# Tuning a minibinder against a bacterial deaminase-domain protein

The starting design is an 86-residue minibinder that rests its third and fourth helices against a bacterial CMP/dCMP-type deaminase domain-containing protein.

Target sequence: MVGDVNDPADSRPSWDEYFVQITFQVARRSTCPRAAVGAVIVRDKRILTTGYNGAPSGLPHCTEIGCLMVNDHCVRTLHAEQNAIIQAALHGVNVSGSTIYVTHQPCLMCSKMIINAGIERVVYSSEYPDPIAERFLADAGVRLEQWPA

Starting design: QYYQYDEANFNPEELAVLKALEKALERNVEEGEKVLEEYMEEQGVKDPKRVMKTFRKIAGGDKELARDILIDIAILIMEIQRRKRQ

A model of the two together, with the target as the first chain:
């Protein structure tokens, strides 16, 4: 039962709230017309990398050439989580033991990358249920939590 | 799991890399890794062998995921290089 709740002298957001709010700012860079998704990978309260969904070239978008939908997900663009993980790897930033904050619940493909990268906790805001992805994360011991709970 | 990109968005040198990568991947993932590693060296990416080792770990033995990752990396490197020229 120990935490920093109910401290009247501390009006600052919790760390989870803080990083979730940052994911929404990151998402504003998204080029996807269906949903603006942002991701922030954090360890020891330090941002390791960020990512937002969309093609790196920026165009064309799903509205221009149609979406390729698999289980209600468009697979033509990089997901925010993929982008964040790939950027970290490209620059030699180790994300093992980190938390990924993401605006939307991760799909199965992103969940596999999260697991294999050694990320231990996923915090999302908007539900986008993928029961198979949820099972993969649970089986791998990766915590999946919604904020706010 | 088909990844599609618009060739009009890439210059001839970038297209040659993407086509070489796709042709290599038709054979196997390891040939695609060689193409991408050489491209990373040409583009000045630090420690391409270590980067490729990390991407193999992220792919976790899933060949379709590996294919998507390798193509995504190439495109991201091209975007990074474009930003440097601006």
């Amino acid at each position: 039962m120990v935490g920093d709740v109910n401290d009247p002298a501390d009006s600052r957001p919790s760390w989870d709230e803080y990083f979730v709010q940052i994911t929404f700012q990151v998402a504003r860079r998204s080029t996807c017309p269906r949903a603006a998704v942002g991701a922030v990978i954090v360890r020891d309260k330090r941002i390791l990398t960020t990512g937002y969904n969309g093609a790196p070239s920026g165009l064309p978008h799903c509205t221009e050439i149609g979406c390729l939908m698999v289980n209600d997900h468009c697979v033509r663009t990089l997901h925010a989580e993929q982008n964040a993980i790939i950027q970290a790897a490209l620059h030699g930033v180790n994300v093992s033991g980190s938390t990924i904050y993401v605006t939307h619940q991760p799909c199965l493909m992103c969940s596999k990358m999260i697991i294999n990268a050694g990320i231990e906790r996923v915090v999302y805001s908007s539900e986008y249920p993928d029961p198979i992805a949820e099972r993969f994360l649970a089986d791998a011991g990766v915590r999946l939590e919604q904020w706010p709970a | 799991q088909y990844y599609q990109y618009d060739e009009a968005n890439f210059n001839p040198e970038e297209l040659a890399v993407l086509k070489a990568l796709e042709k290599a991947l038709e054979r196997n993932v390891e040939e695609g890794e060689k193409v991408l590693e050489e491209y990373m060296e040409e583009q000045g990416v630090k420690d391409p062998k270590r980067v490729m080792k990390t991407f193999r770990k992220i792919a976790g033995g899933d060949k379709e995921l590996a294919r998507d990752i390798l193509i995504d990396i190439a495109i991201l490197i091209m975007e990074i290089q474009r930003r440097k020229r601006q």

From binder helix 3, Val51, Thr54, Phe55 and Ile58 cover a hydrophobic patch made of target Ile85, Ile86, Ala89, Leu90 and Met113. Binder Asp62, in the connecting loop, forms a salt bridge with target Lys112. Helix 4 runs from target Met109 across the same patch to Leu78 and Pro56.

All structures and binding outcomes here are computed, not measured. Each candidate is built on and compared with the baseline, the best design so far.

## 1. Arg50→Met

Does Arg50→Met make this binder stickier to the target? No, it is predicted to be less sticky. Arg50, in helix 3, only grazes target Gly92, yet with methionine the binder cannot be placed reliably. So small a contact does not explain the loss. Arg50 stays.

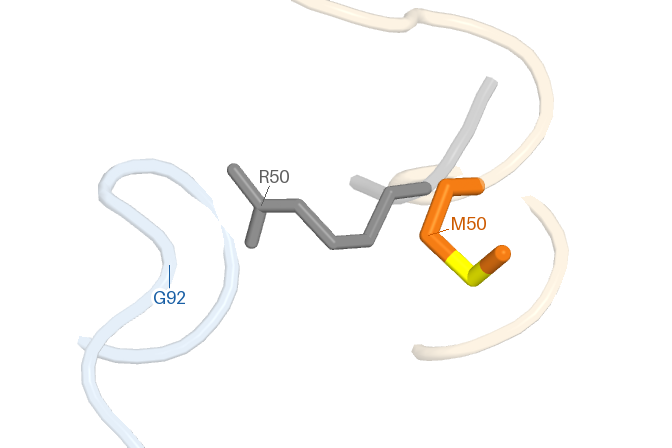
Arg50→Met near target Gly92, with the old side chain gray, the new one orange and the target's residues blue. In every panel, a dashed line is a polar contact in that particular model; some don't hold up in repeat predictions, and the text doesn't count them.

## 2. Val51→Ile

Is complex formation favoured or disfavoured by Val51→Ile? Neither; predicted binding is about the same. Both side chains lie against target Leu90 from helix 3, although the binder shifts. The extra carbon finds no new partner, and Val51 stays.

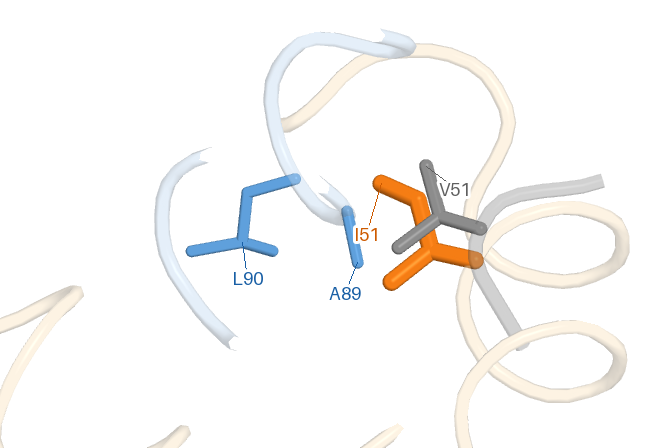
Val51→Ile beside target Ala89 and Leu90.

## 3. Ile69→Lys

Would Ile69→Lys count as an affinity-maturing mutation? No, it erodes predicted affinity. Ile69, in helix 4, sits against target Met113, whereas the lysine variant has no dependable binding arrangement. Burying a charge on this hydrophobic surface is probably costly. Ile69 stays.

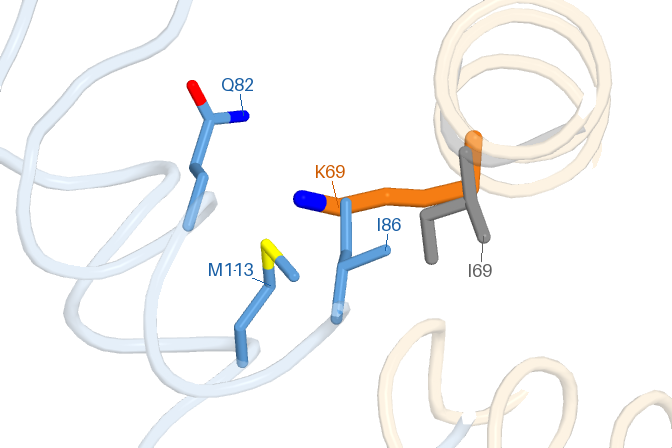
Ile69→Lys laid onto the earlier design's pose, with target Gln82, Ile86 and Met113.

## 4. Ile73→Ala

Is Ile73→Ala an upgrade or a downgrade for binding? A large predicted upgrade. Ile73, in helix 4, presses on target Ile86, while alanine only brushes target Ile86 and Leu90.

Less contact can help when space is tight. Isoleucine may act as a wedge, and a lone methyl group may let the surrounding side chains settle onto the target. Alanine also suits a helix well. This candidate becomes the baseline.

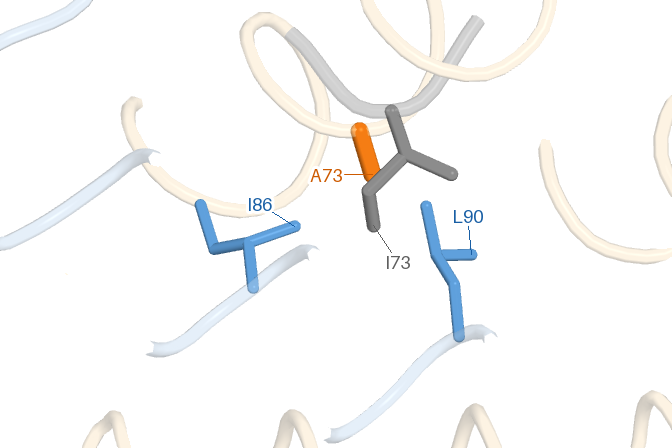
Ile73→Ala beside target Ile86 and Leu90.

## 5. Tyr3→Met + Ile80→Glu

Would Tyr3→Met + Ile80→Glu bind more weakly than the baseline, or more strongly? More strongly, by prediction. In the binder's N-terminal loop, Tyr3 leans on target Leu59, but Met3 has no lasting partner. In helix 4, Ile80 skims target Gln87 and His91, whereas Glu80 hydrogen-bonds to that histidine. Binder Val51 also gains contact with target Ala89.

Matching a polar side chain to the patch's polar edge is a plausible reason, though neither mutation is tested alone. Both enter the baseline.

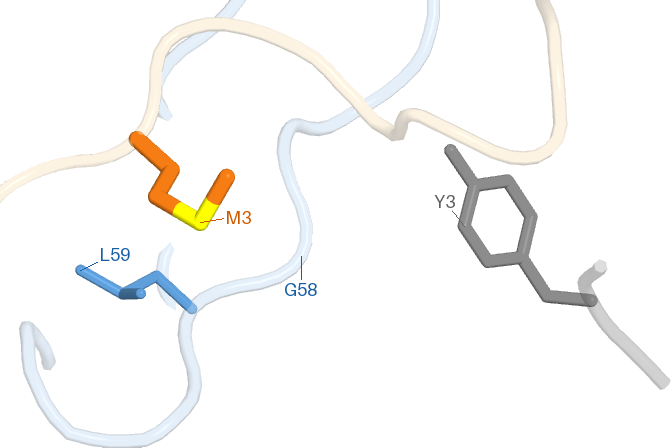
Tyr3→Met near target Gly58 and Leu59, with the old binder laid onto the new pose.

## 6. Tyr5→Ser + Leu65→Met

Does Tyr5→Ser + Leu65→Met make the binder stickier? No, it is modelled as about equally sticky. Loop position 5 has no persistent target contact either way. In helix 4, Met65 keeps leucine's contacts with target Met109 and Met113 and adds Lys112 as the binder shifts. One long hydrophobic side chain apparently substitutes for another. Neither mutation is kept.

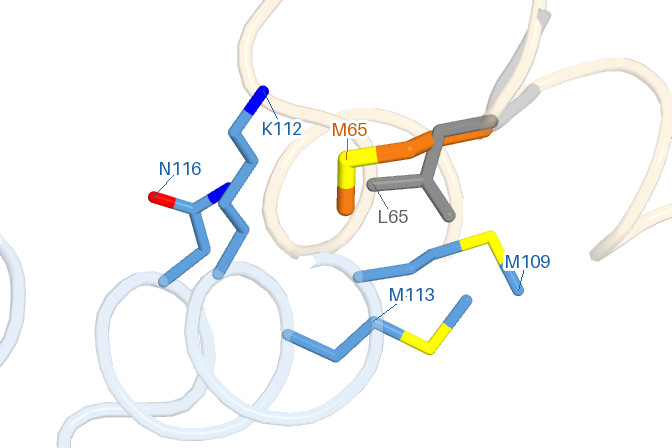
Leu65→Met with target Met109, Lys112, Met113 and Asn116, the old binder laid onto the new pose.

## 7. Gly60→Ile + Leu76→Ala

Is complex formation favoured or disfavoured by Gly60→Ile + Leu76→Ala? Disfavoured, in the prediction. Leu76, in helix 4, nestles among target Leu78, Asn83, Ile86 and Gln87, while alanine only just reaches target Gln87 and Leu90. Loop position 60 grazes target Asn116 before and after.

Emptying the space that leucine fills is a likely cost, but replacing a flexible glycine could also strain the loop. Both mutations are dropped.

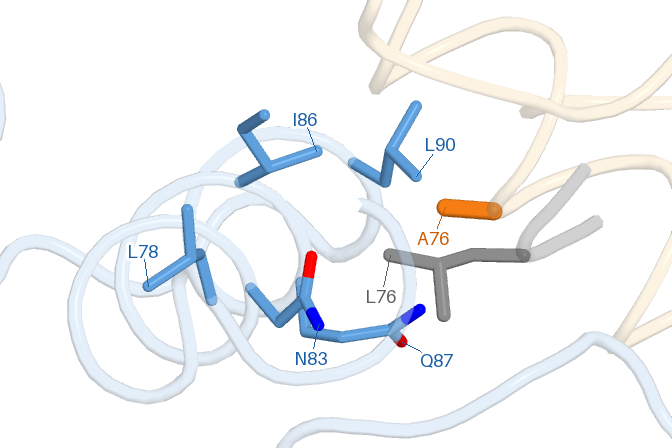
Leu76→Ala among target Leu78, Asn83, Ile86, Gln87 and Leu90.

## 8. Tyr2→Met

Would Tyr2→Met mature affinity? No, predicted affinity stays flat. This loop position trades a faint touch on target Val75 for packing against target Cys74, while binder Asp72 loses contact with target Leu78. The gain and loss may cancel. Tyr2 stays.

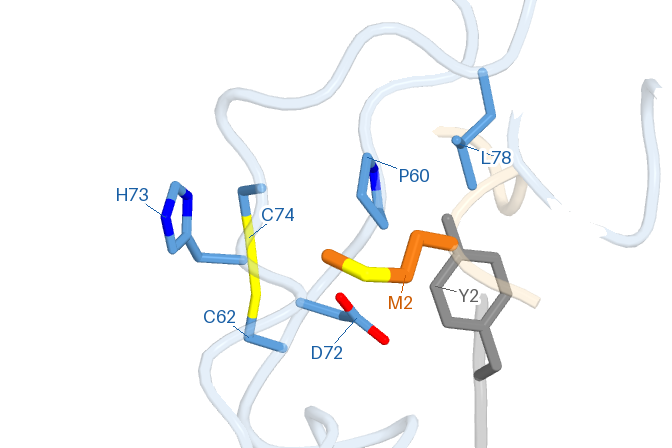
Tyr2→Met with target Pro60, Cys62, Asp72, His73, Cys74 and Leu78, the old binder laid onto the new pose.

## 9. Leu65→Val + Ala73→Leu

Is Leu65→Val + Ala73→Leu an upgrade or a downgrade? A large downgrade in predicted binding. In helix 4, Val65 keeps target Met109 but exchanges Met113 for Lys112, and Leu73 bears on target Leu90, which alanine only brushes. Binder Asp68 gains a hydrogen bond to target Gln82. However, binder Val51, Phe55 and Leu76 lose target Ala89, Leu90 and Asn83, respectively.

Bulk at position 73 probably props the interface apart, in line with candidate 4, although the shorter Val65 may share the blame. Neither is kept.

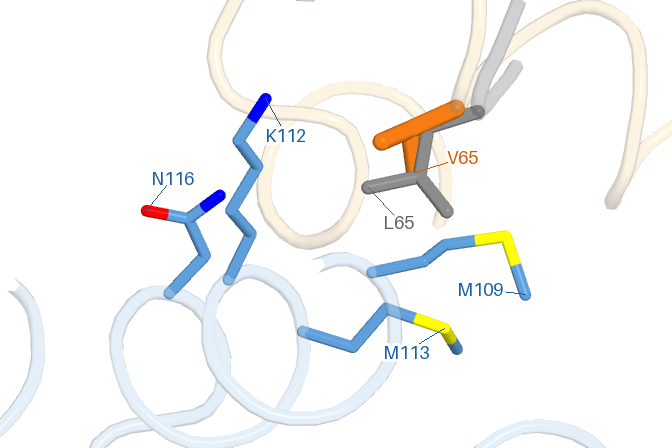
Leu65→Val beside target Met109, Lys112, Met113 and Asn116.

## 10. Val51→Thr

Would Val51→Thr bind more weakly or more strongly? Probably neither; the predictions are roughly equal. Threonine holds on to target Leu90 but loses Ala89. Its branched shape resembles valine's, which may be enough at this helix 3 site despite the added hydroxyl. Val51 stays.

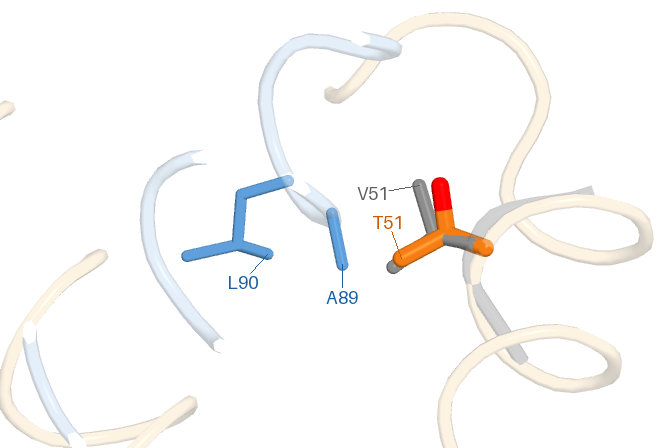
Val51→Thr beside target Ala89 and Leu90.

## 11. Met3→Glu

Does Met3→Glu make the binder stickier? No, it is expected to be about as sticky. Glu3 lies against target Val75, where methionine has no regular partner. A contact from a terminal loop may be too loosely held to add much. Met3 stays.

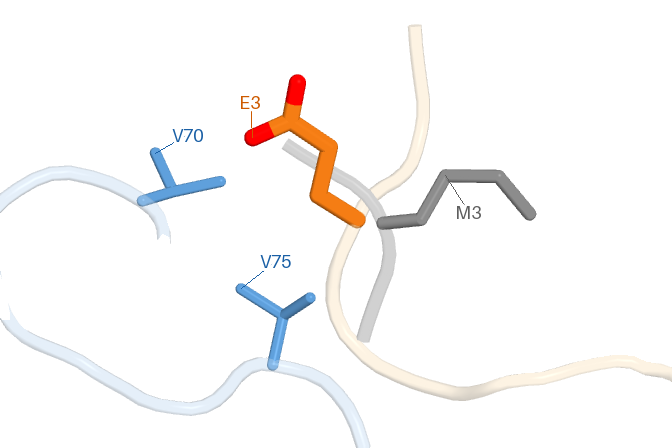
Met3→Glu near target Val70 and Val75, with the old binder laid onto the new pose.

## 12. Tyr2→Glu

Is complex formation favoured or disfavoured by Tyr2→Glu? Neither; modelled formation is essentially unaffected. The loop gives up tyrosine's glancing contact with target Val75 and the binder shifts, suggesting that this contact matters little. The baseline is unchanged.

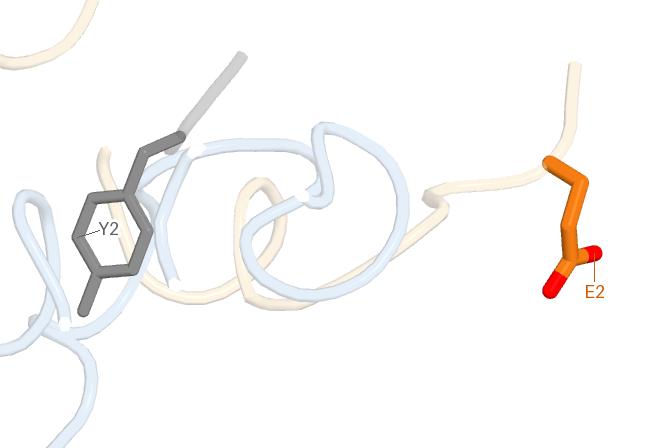
Tyr2→Glu with the old binder laid onto the new pose and no target residue near enough to draw.

## 13. Met3→Pro + Pro48→Ala

Would Met3→Pro + Pro48→Ala be affinity-maturing? No, computed affinity stays level. Unlike methionine, Pro3 lightly touches target His61 and Arg76. Position 48, in helix 3, makes no sustained target contact as either residue. Both sites seem peripheral, and neither mutation is carried forward.

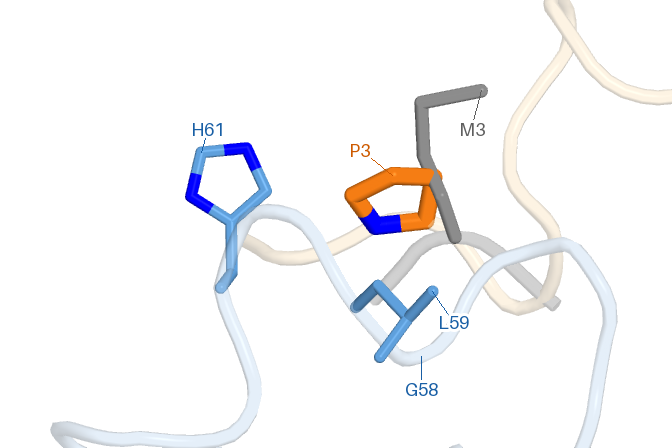
Met3→Pro near target Gly58, Leu59 and His61.

## 14. Leu76→His + Glu80→Ser

Is Leu76→His + Glu80→Ser an upgrade or a downgrade? A predicted downgrade. His76 meets target Pro56, Asn83 and Leu90 and hydrogen-bonds to that asparagine, but gives up leucine's contacts with target Leu78, Ile86 and Gln87. Ser80 loses the hydrogen bond to target His91. Elsewhere, binder Glu79 gains target Ser57, and binder Val51 loses target Ala89.

The new contacts apparently cannot replace leucine's fit and glutamate's reach on helix 4, though the two effects cannot be separated. Both mutations are dropped.

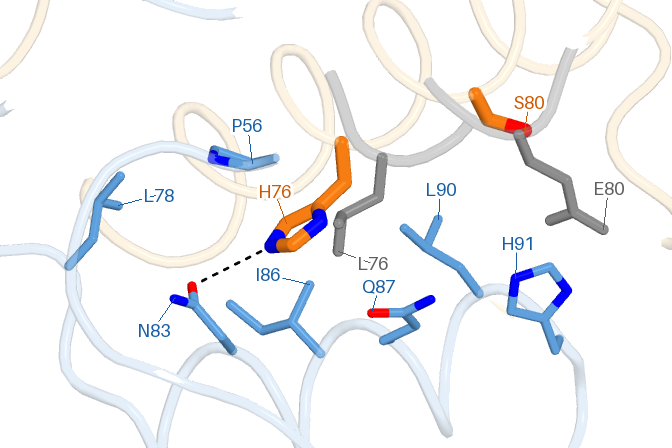
Leu76→His + Glu80→Ser with target Pro56, Leu78, Asn83, Ile86, Gln87, Leu90 and His91.

## 15. Met3→Ser + Gln4→Phe

Would Met3→Ser + Gln4→Phe weaken or strengthen binding? Probably neither; it is modelled as roughly equal. Gln4's slight contact with target Arg76 disappears, and neither new loop residue engages the target consistently. Binder Val51 also loses target Ala89, at no evident cost. The baseline holds.

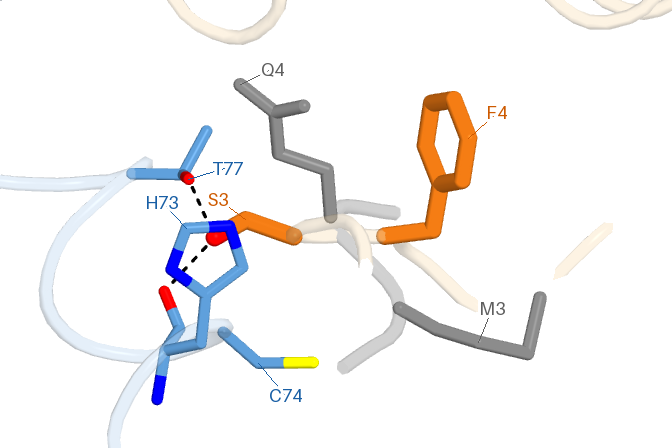
Met3→Ser + Gln4→Phe near target His73, Cys74 and Thr77, with the old binder laid onto the new pose.

## 16. Val51→Ile

Does Val51→Ile make the current baseline stickier? No, it is again predicted to be about equally sticky. Valine now contacts target Ala89 and Leu90, and isoleucine keeps only the latter. As with threonine, the Ala89 contact looks dispensable. Val51 stays.

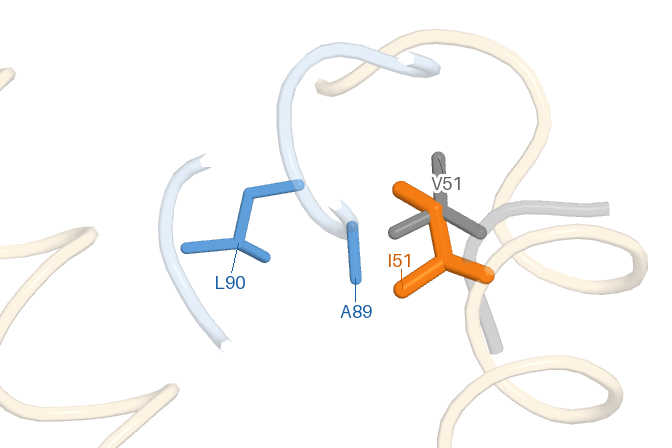
Val51→Ile next to target Ala89 and Leu90.

## 17. Ala59→Leu

Is complex formation favoured or disfavoured by Ala59→Leu? Disfavoured, according to the prediction. At the end of helix 3, both residues merely skim target Asn116, and binder Val51 loses target Ala89. Other candidates lose that contact harmlessly, so the contacts do not explain this result. Ala59 stays.

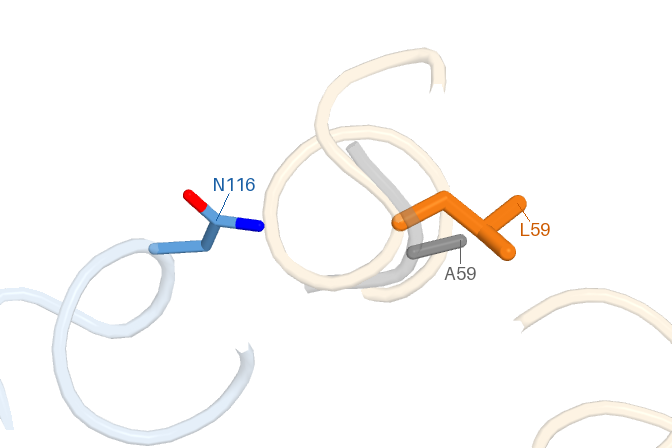
Ala59→Leu beside target Asn116.

## 18. Gln1→Gly

Would Gln1→Gly mature affinity? No, predicted affinity stays flat. The binder's first residue has no stable contact with the target in either form, so removing its side chain presumably costs little. Gln1 stays.

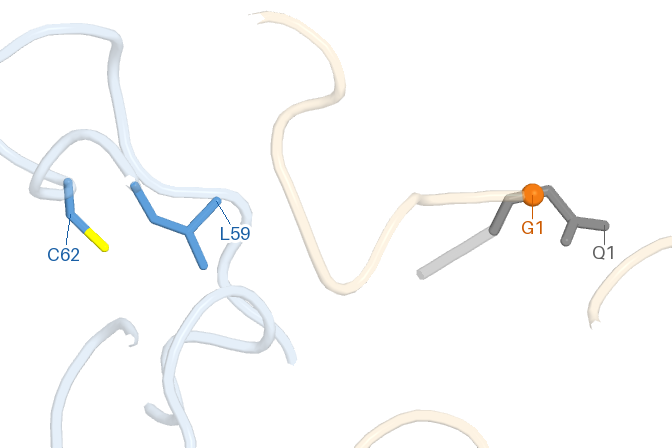
Gln1→Gly with target Leu59 and Cys62.

## The best design and what the target wants

Candidate 5 is the best overall. It carries Tyr3→Met + Ile73→Ala + Ile80→Glu, has a confidently modelled interface and is predicted to bind far better than the start.

Final design: QYMQYDEANFNPEELAVLKALEKALERNVEEGEKVLEEYMEEQGVKDPKRVMKTFRKIAGGDKELARDILIDAAILIMEEQRRKRQ

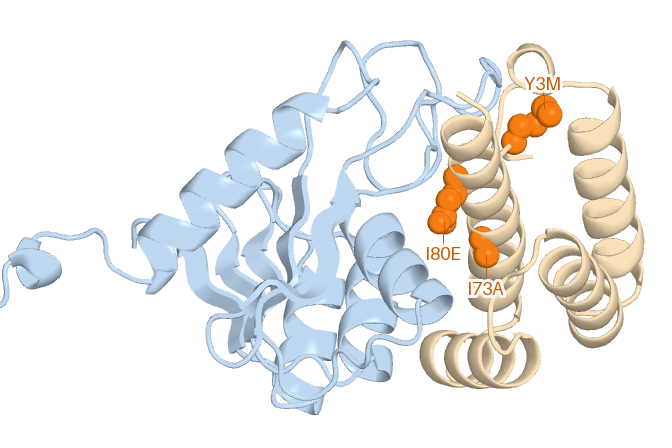
The whole final complex, with the target pale blue, the binder pale orange and the side chains that differ from the start as orange spheres.

The predictions favour a hydrophobic face on helices 3 and 4. Binder Phe55, Ile58, Leu65, Ile69, Leu76 and Ile77 cover the target surface around Ile86, Leu90, Met109 and Met113. Position 69 does better with isoleucine than lysine, and paired mutations suggest keeping leucine at 76 and leucine or methionine at 65. Within this face, position 73 is best kept small: alanine there gives the largest predicted gain while making less contact itself.

Polar partners border the modelled core. Binder Asp62 pairs with target Lys112, binder Asp72 and Glu80 hydrogen-bond to target Gln82 and His91, respectively, and binder Ile58 makes a backbone hydrogen bond to target Asn116. Glutamate looks preferable at 80, though it is never tested alone.

Binder position 51 accepts valine, isoleucine or threonine, and mutations confined to the N-terminal loop make little predicted difference. The predictions argue against bulk at 73, lysine at 69, leucine at 59, methionine in place of Arg50 and, less certainly, a small or polar residue at 76.